# Editing a minibinder against an archaeal VapC toxin

The target was an archaeal VapC family toxin from a type II toxin-antitoxin system.

Target sequence: MEINSTVILDTDVLIDALKKGTMVKLVELFDIGITQITLYEYLRGELLIGRNAQEQKKFLEEILTVYTLNNDSVLKAGEIWSALRKEGNPLSSRDVFNAAIAITEKTPFTTQNTKHYQRLEKFGLKLISWTVLKNKIT

Starting binder: RRPRWRLLDRRPKLSPAGQKRAREIRKELKALRKELKEVKAANPGGDPELNARIDNVEFRIAFAKLMLAFAYMKAANDADQ

Computed backbone of the complex, before any changes:
Amino acid sequence: MEINSTVILDTDVLIDALKKGTMVKLVELFDIGITQITLYEYLRGELLIGRNAQEQKKFLEEILTVYTLNNDSVLKAGEIWSALRKEGNPLSSRDVFNAAIAITEKTPFTTQNTKHYQRLEKFGLKLISWTVLKNKIT
Amino acid sequence: RRPRWRLLDRRPKLSPAGQKRAREIRKELKALRKELKEVKAANPGGDPELNARIDNVEFRIAFAKLMLAFAYMKAANDADQ
């Protein structure tokens, strides 16, 4: 993955990067985004444990791109969901929505749960290994 | 396309508002580091409840450090304008 390219982080990657302090190098080298689904998942966890979610939301919106679940990605999500259900291999709504957003935005997606998302490459999802991405920011 | 953020080898000069924000973050970091030291000293036996508090304080430290680094990155980005 080339420097200055765009990548969307799954929730587990976002949390790891924030905790380990790697976010500074990520945003320096790449255009970093998250889905609205990931932002919701992160903020609800912060609210549950009583940290300052409003301050964090403002900060994340400033340093990252938040990609919305718009009607184009809603339709794409429905297409993916229907195809997977017909195959007998359904995925959670969160995985389907994340993939649909990344596909419609034509943007690579990175997660620590790669095996779940590999099945979605046939729908146009581009996956990048979090391990490979971390090695670029050493 | 989002603007790129760049970490400089040297800290740029902050505006008065940026200086105030950086002082607030550093004050919070000092308090958090003090709390971390105290909770660790109180937890020689590895009590799960105290371990969870340690994890929470460590995360708050990491996030505050990120906000501080970003204040300087933003100042550097603004100077390039």
């Amino acid at each position: 993955m080339e420097i200055n390219s765009t990548v969307i982080l799954d929730t587990d990657v976002l949390i790891d990067a924030l905790k380990k302090g790697t976010m500074v190098k990520l945003v320096e080298l790449f255009d970093i985004g998250i889905t609205q689904i990931t932002l919701y998942e992160y903020l609800r966890g912060e609210l549950l444990i009583g940290r300052n979610a409003q301050e964090q939301k403002k900060f994340l919106e400033e340093i990252l791109t938040v990609y919305t679940l718009n009607n184009d990605s809603v339709l794409k999500a429905g297409e993916i969901w229907s195809a997977l259900r017909k195959e007998g291999n359904p995925l959670s709504s969160r995985d389907v929505f994340n993939a649909a957003i990344a596909i419609t935005e034509k943007t690579p997606f990175t997660t620590q749960n790669t095996k779940h998302y590999q099945r979605l490459e046939k729908f146009g999802l581009k996956l990048i290994s979090w391990t490979v991405l971390k090695n670029k920011i050493t | 396309r989002r603007p790129r953020w760049r970490l400089l080898d040297r800290r740029p000069k902050l505006s008065p508002a940026g200086q105030k924000r950086a002082r607030e973050i550093r004050k919070e970091l000092k308090a958090l580091r003090k709390e971390l030291k105290e909770v660790k000293a109180a937890n020689p036996g590895g009590d799960p409840e105290l371990n969870a508090r340690i994890d929470n304080v460590e995360f708050r430290i990491a996030f505050a450090k990120l906000m501080l680094a970003f204040a300087y990155m933003k100042a550097a980005n603004d100077a390039d304008q």

All structures and effects on binding here were computed, so they are plausible estimates rather than measurements.

## The binder's N-terminal loop and second helix

The first candidate had glutamine in place of Leu7 and lysine in place of Met67, which, per the model, probably boosted affinity. In the binder's second helix, Met67 had rested against target Glu55 and Phe59. Lysine kept the Phe59 contact and formed a salt bridge with Glu55, its hydrocarbon stem and charged tip suiting a ring beside an acid. That plausibly outweighed losing the backbone hydrogen bond from loop residue Leu7 to target Glu28, though neither edit was tested alone. This candidate became the parent, the base for further edits.

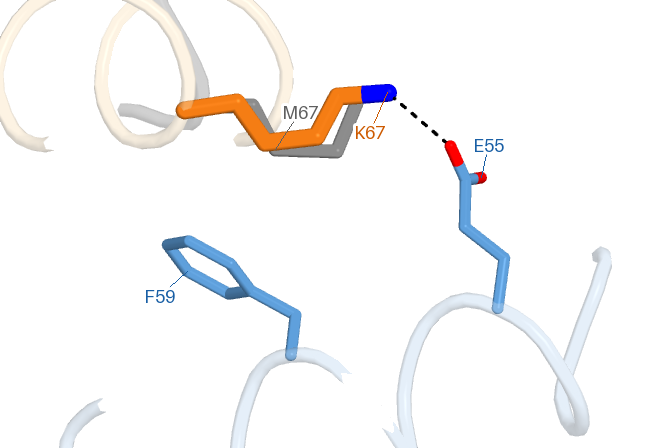
Lysine in place of Met67 beside target Glu55 and Phe59, with the old side chain gray, the new one orange and target residues blue. In every panel, a dashed line is a polar contact in that particular model; the text follows the consensus of the predictions, so the two can differ.

Glutamate in place of Gln19 and serine in place of Asn56 yielded a binder predicted to grip less firmly than the parent. Binder position 19, in the first helix, had no stable contact either way, and Ser56 preserved the hydrogen bond to target Arg51. Binder Ala69 lost touch with target Val24, but the contacts offered no clear cause. The parent stayed.

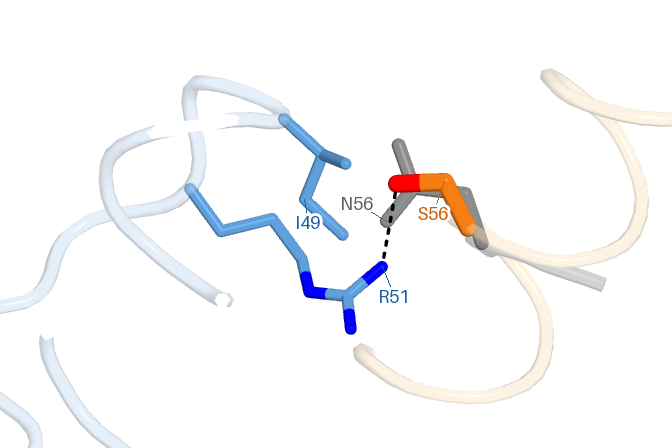
Serine in place of Asn56, with target Ile49 and Arg51.

The candidate with leucine in place of Gln7, tyrosine in place of Asn77 and glutamate in place of Asp80 was annotated as probably a better binder in the model. Restored Leu7 regained its backbone hydrogen bond to target Glu28 and lay against target Val24, a good nonpolar match. Binder positions 77 and 80 made no lasting contact, while Ala69 and Met73 parted from target Val24 and Glu28, respectively. The loop offered the most visible explanation, although its effect was not isolated. All three edits joined Lys67 in the new parent.

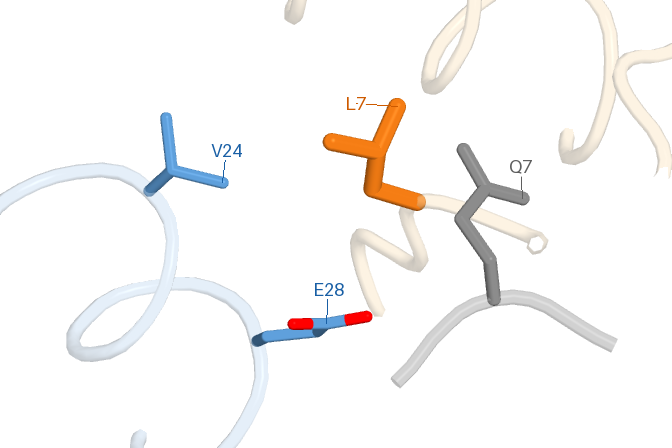
Leucine in place of Gln7 near target Val24 and Glu28, with the old binder overlaid on the new pose.

## Around target Phe59 and Lys19

For glycine in place of Pro3 and glutamate in place of Phe70, the computed binding call was greatly weakened relative to the parent. The binder could no longer be placed reliably. Its Phe70 had lain against target Phe59, Glu62 and Ile63, so glutamate presumably removed nonpolar cover and brought like charges together. Glycine may also have loosened the loop. Neither edit was kept.

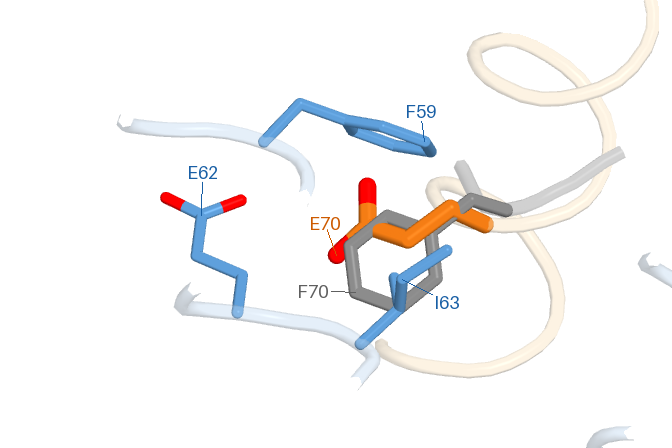
Glutamate in place of Phe70, with target Phe59, Glu62 and Ile63.

Introducing tyrosine in place of Arg2, lysine in place of Leu66 and arginine in place of Lys67 was predicted to lower binding sharply. No trustworthy arrangement emerged, and the edits were dropped. In the parent, Arg2 had touched target Asp31 and Leu64 and hydrogen-bonded to Thr65 and the Glu62 backbone. Binder Leu66 had sat among target Met23, Val24 and Phe59. Putting a charge into that greasy patch was a likely cost, though inseparable from the other edits.

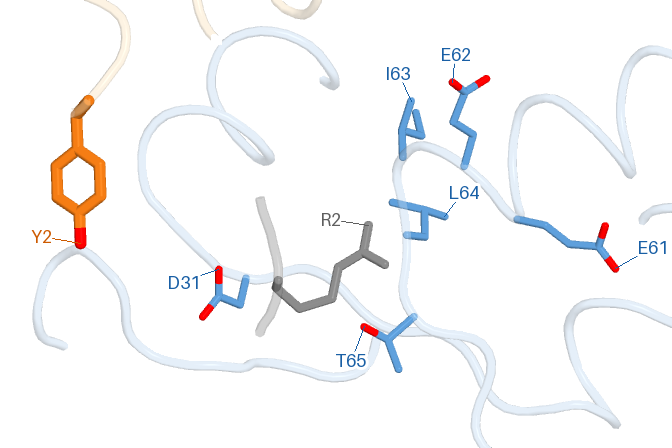
Tyrosine in place of Arg2, overlaid on the parent's pose, with target Asp31 and Glu61 through Thr65.

Per the model, alanine in place of both Arg4 and Leu66 probably lowered affinity. Binder Ala4 lost the hydrogen bond to target Asn4 and only grazed Glu28. Binder Ala66 still reached target Phe59 but no longer Met23 or Val24, suggesting that a methyl group was too small for the patch. Binder Ala69 and Met73 gained contacts while Leu7 and Phe59 each gave up some packing. The parent was retained.

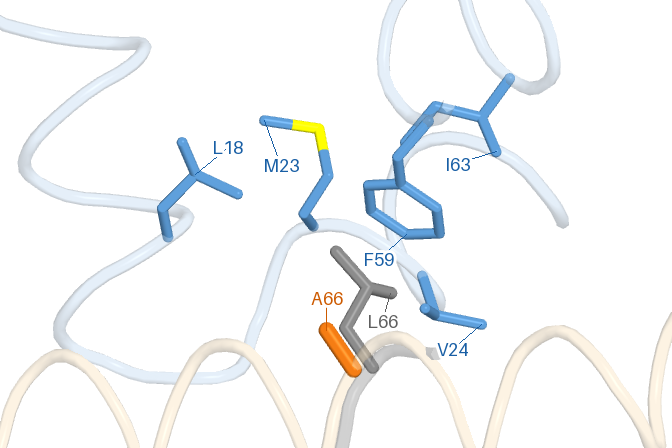
Alanine in place of Leu66, with target Leu18, Met23, Val24, Phe59 and Ile63.

Glutamate in place of Arg4 and proline in place of Ala62 gave a candidate expected to hold the target far less firmly than the parent. The hydrogen bond to target Asn4 disappeared, and binder Ala69 replaced Leu7 against target Val24. Proline still touched target Lys19, so contacts alone hardly explained so large a drop. Lacking a backbone amide hydrogen, it may have disrupted the second helix. Both edits were discarded.

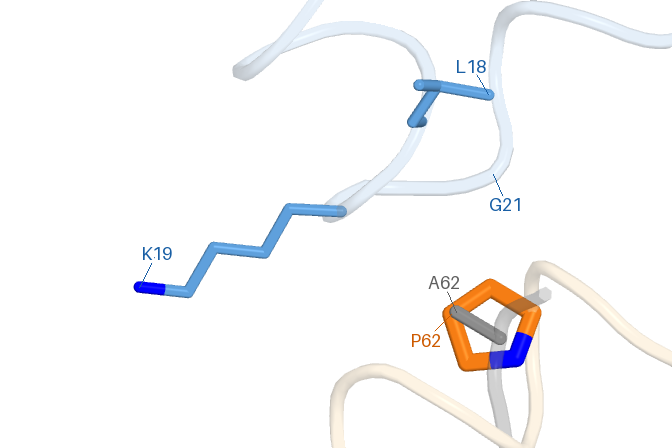
Proline in place of Ala62, with target Leu18, Lys19 and Gly21.

With serine in place of Asn56 and lysine in place of Phe70, the computed annotation read: probably a much worse binder. Its position on the target was uncertain, and the parent stood. Lysine might in principle have paired with target Glu62, but it lacked the broad ring that had covered target Phe59 and Ile63. Ser56 had appeared in a milder setback earlier, which cast suspicion on Lys70 without proving it responsible.

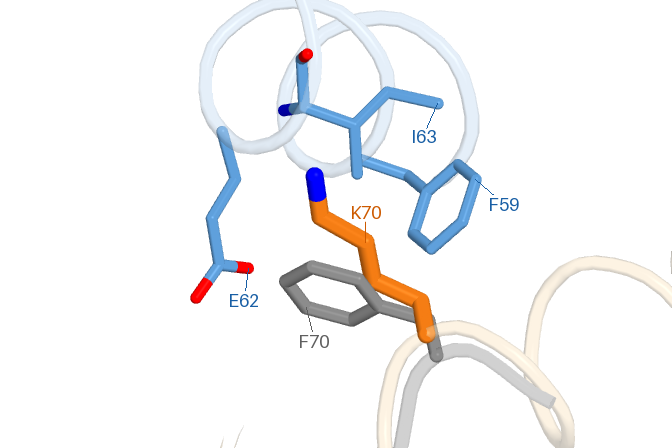
Lysine in place of Phe70, overlaid on the parent's pose, with target Phe59, Glu62 and Ile63.

For leucine in place of the binder's Phe59 and isoleucine in place of Phe70, the predicted call was much weaker binding than the parent's. The model found no dependable docking, and neither edit was adopted. Binder Phe59 had nestled among target Leu18, Lys19, Tyr42 and Arg51. Both replacements were nonpolar, so ring size or shape apparently mattered at one or both positions.

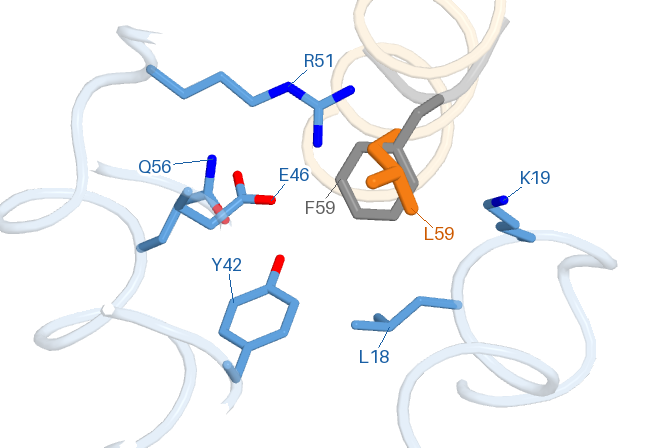
Leucine in place of binder Phe59, with target Leu18, Lys19, Tyr42, Glu46, Arg51 and Gln56.

## Around target Glu28, Arg51 and Gln56

Introducing tyrosine in place of Arg4 and lysine in place of Leu7 was expected to lower binding. Tyr4 lost the hydrogen bond to target Asn4. Lys7 merely brushed target Glu28, forming no salt bridge and giving up leucine's backbone hydrogen bond and its contact with target Val24. Binder Met73 picked up target Glu28, seemingly too little to offset a less anchored loop. The parent was unchanged.

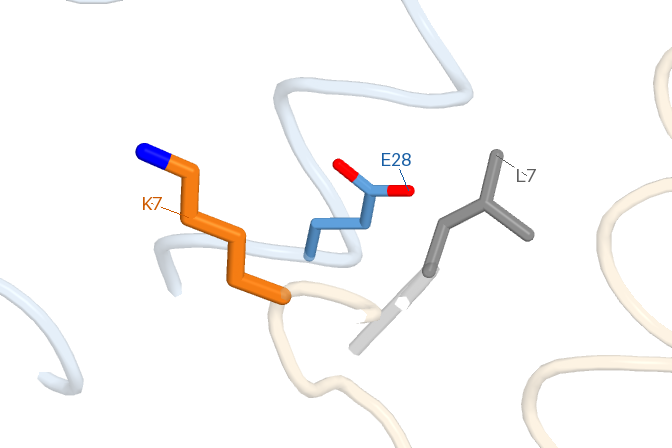
Lysine in place of Leu7 near target Glu28, with the old binder overlaid on the new pose.

According to the model, tyrosine in place of Asn56 and aspartate in place of Ala62 probably cut affinity severely. No reliable complex emerged, and the candidate was set aside. The bulky ring may have fitted poorly where asparagine had hydrogen-bonded to target Arg51. Aspartate, despite neighboring target Lys19, may have been costly to shield from water, and it generally suits helices less well than alanine.

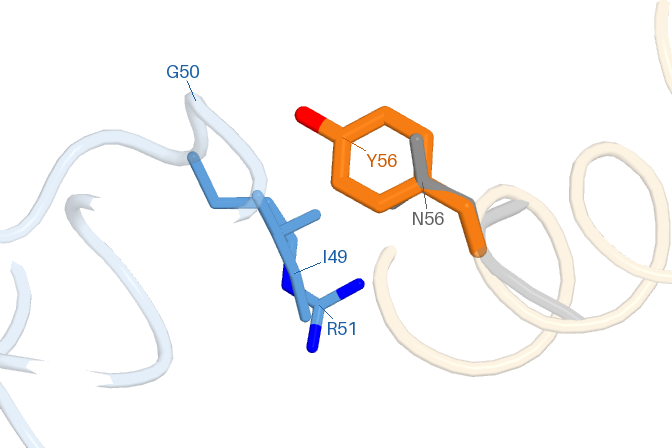
Tyrosine in place of Asn56, overlaid on the parent's pose, with target Ile49, Gly50 and Arg51.

Tryptophan in place of Phe63 and tyrosine in place of Phe70 yielded a binder with a weaker predicted grip than the parent. Trp63 kept target Leu18, Gln56 and Phe59, reached Leu60, and hydrogen-bonded to Tyr42 and Gln56. Binder Tyr70 kept phenylalanine's partners, and Ala69 gained target Val24. These richer contacts did not explain the result, though crowding or burial of polar groups may have contributed. Both phenylalanines stayed.

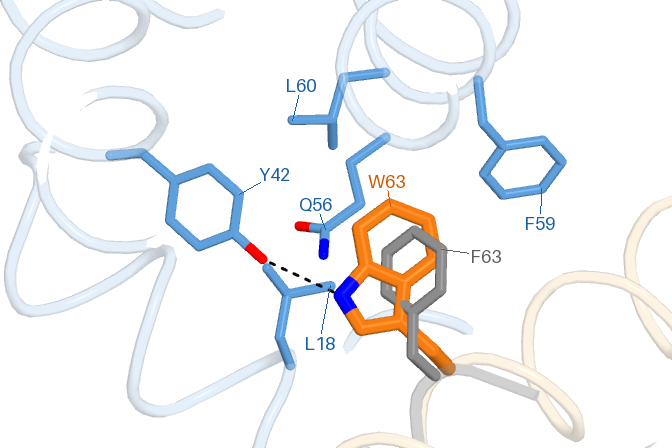
Tryptophan in place of Phe63, with target Leu18, Tyr42, Gln56, Phe59 and Leu60.

## Along the target from Lys19 to Asp31

Phenylalanine in place of Arg2 with tyrosine in place of Leu7 was annotated, on prediction, as probably a worse binder. Phe2 leaned on target Val27 and Ile63 but could not reproduce arginine's hydrogen bonds, and Tyr7 held no persistent contact. Binder Ala69 again met target Val24. Trading the loop's hydrogen bonds for aromatic bulk appeared unfavorable, and the parent remained.

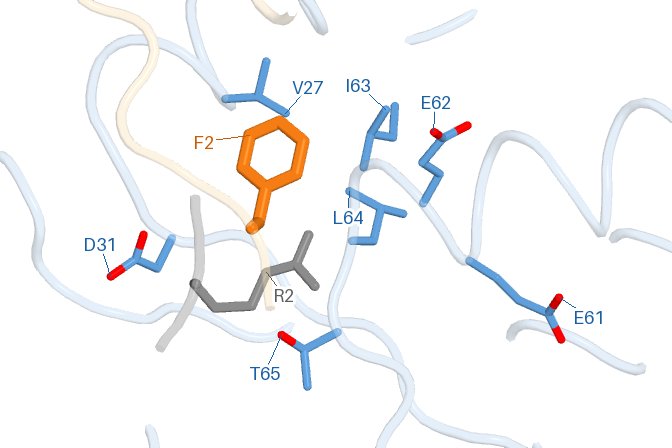
Phenylalanine in place of Arg2, with target Val27, Asp31 and Glu61 through Thr65.

For glutamine in place of both Arg2 and Met73, the modelled binding call was far weaker than for the parent. Gln2 only skimmed target Asn4, and Gln73 lost methionine's hold on target Val24 and Val27, nonpolar residues ill suited to an amide. Binder Leu7 also came away from target Val24 and Glu28, suggesting a wider release of the loop. The edits were not carried forward.

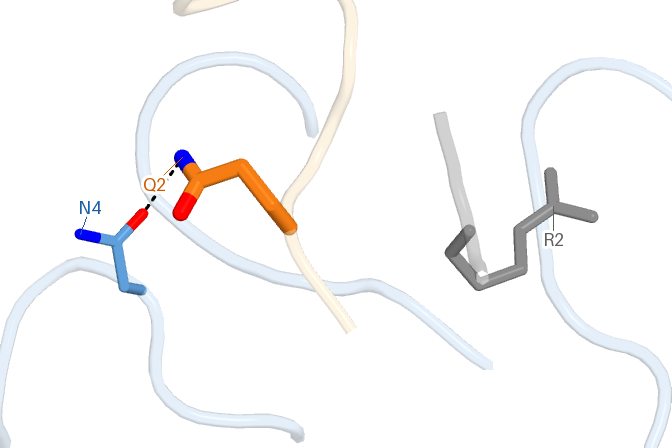
Glutamine in place of Arg2 near target Asn4, with the old binder overlaid on the new pose.

Introducing glutamate in place of Asp9 and asparagine in place of Ala62 was predicted to raise binding. Whereas Ala62 had simply touched target Lys19, Asn62 hydrogen-bonded to its backbone and met target Gly21. A neutral amide plausibly suited this spot without aspartate's charge or proline's backbone strain. Binder Glu9 made no regular contact, but the loop's contacts shifted: Pro3 settled against target Glu28, Leu29 and Phe30, while Leu7 left target Val24. Either edit could have contributed, and both entered the new parent.

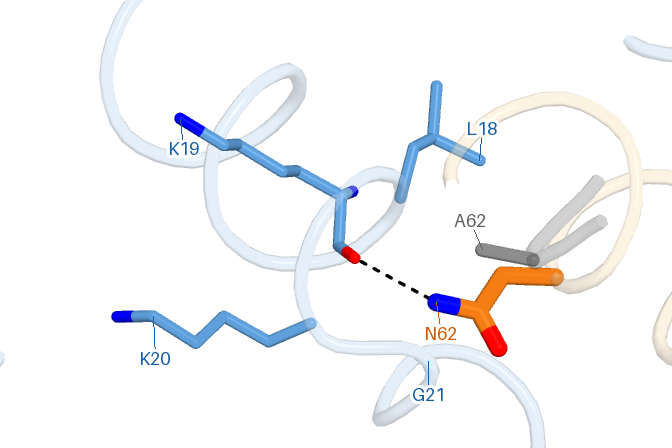
Asparagine in place of Ala62, with target Leu18, Lys19, Lys20 and Gly21.

Per the model, arginine in place of Leu7 and leucine in place of Met73 probably reduced affinity. Arg7, like lysine earlier, scarcely reached target Glu28 and lost the backbone hydrogen bond. Leu73 touched target Glu28 instead of Val24 and Val27, perhaps because its branched chain lacked methionine's flexible reach. The parent was kept.

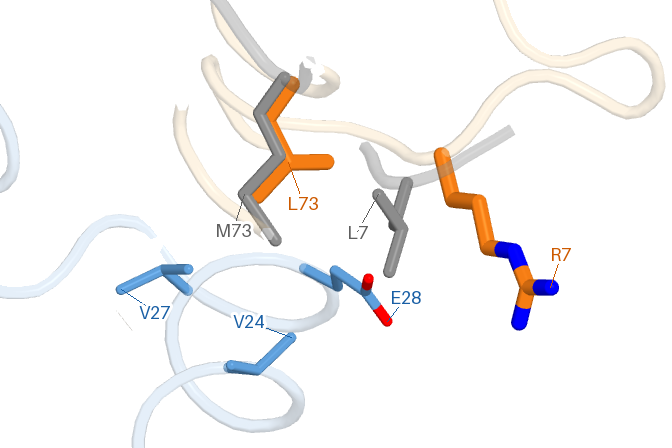
Leucine in place of Met73 and arginine in place of Leu7, with target Val24, Val27 and Glu28.

## The whole interface

The best design overall carried Glu9, Asn62, Lys67, Tyr77 and Glu80. It was predicted to bind far better than the start, with a confidently modelled interface.

Final binder: RRPRWRLLERRPKLSPAGQKRAREIRKELKALRKELKEVKAANPGGDPELNARIDNVEFRINFAKLKLAFAYMKAAYDAEQ

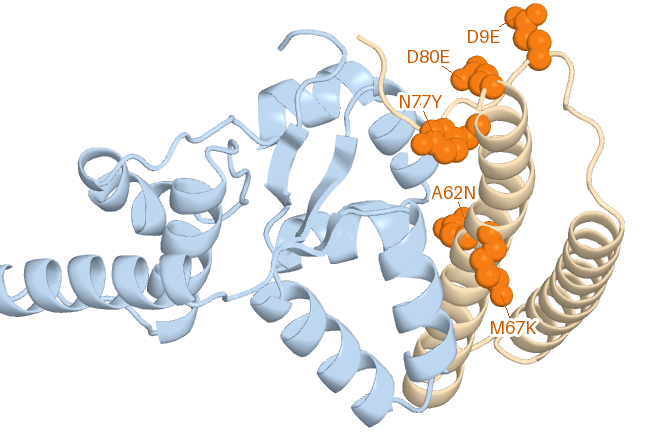
The final complex, with the target pale blue, the binder pale orange and side chains differing from the start as orange spheres.

The predictions favored a binder helix presenting phenylalanines at 59, 63 and 70, leucine at 66 and methionine at 73 to the target's nonpolar surface around Leu18, Met23, Val24, Val27, Phe59 and Ile63. At the margins, they favored matched polar groups: binder Asn56 for target Arg51, Asn62 for the target's Lys19 backbone, and Lys67 for target Glu55. In the binder's loop, they favored keeping Leu7 and the arginines at 2 and 4. In the final model, Arg4 rather than Arg2 engaged target Asp31 and Thr65, with binder Pro3 and Trp5 adding packing.

Because edits came in groups, the warnings were inferences. The predictions disfavored candidates with charge at binder position 66 or 70, alanine at 66, proline or aspartate at 62, or replacements for Met73 or the interface phenylalanines, even when larger rings made more contacts.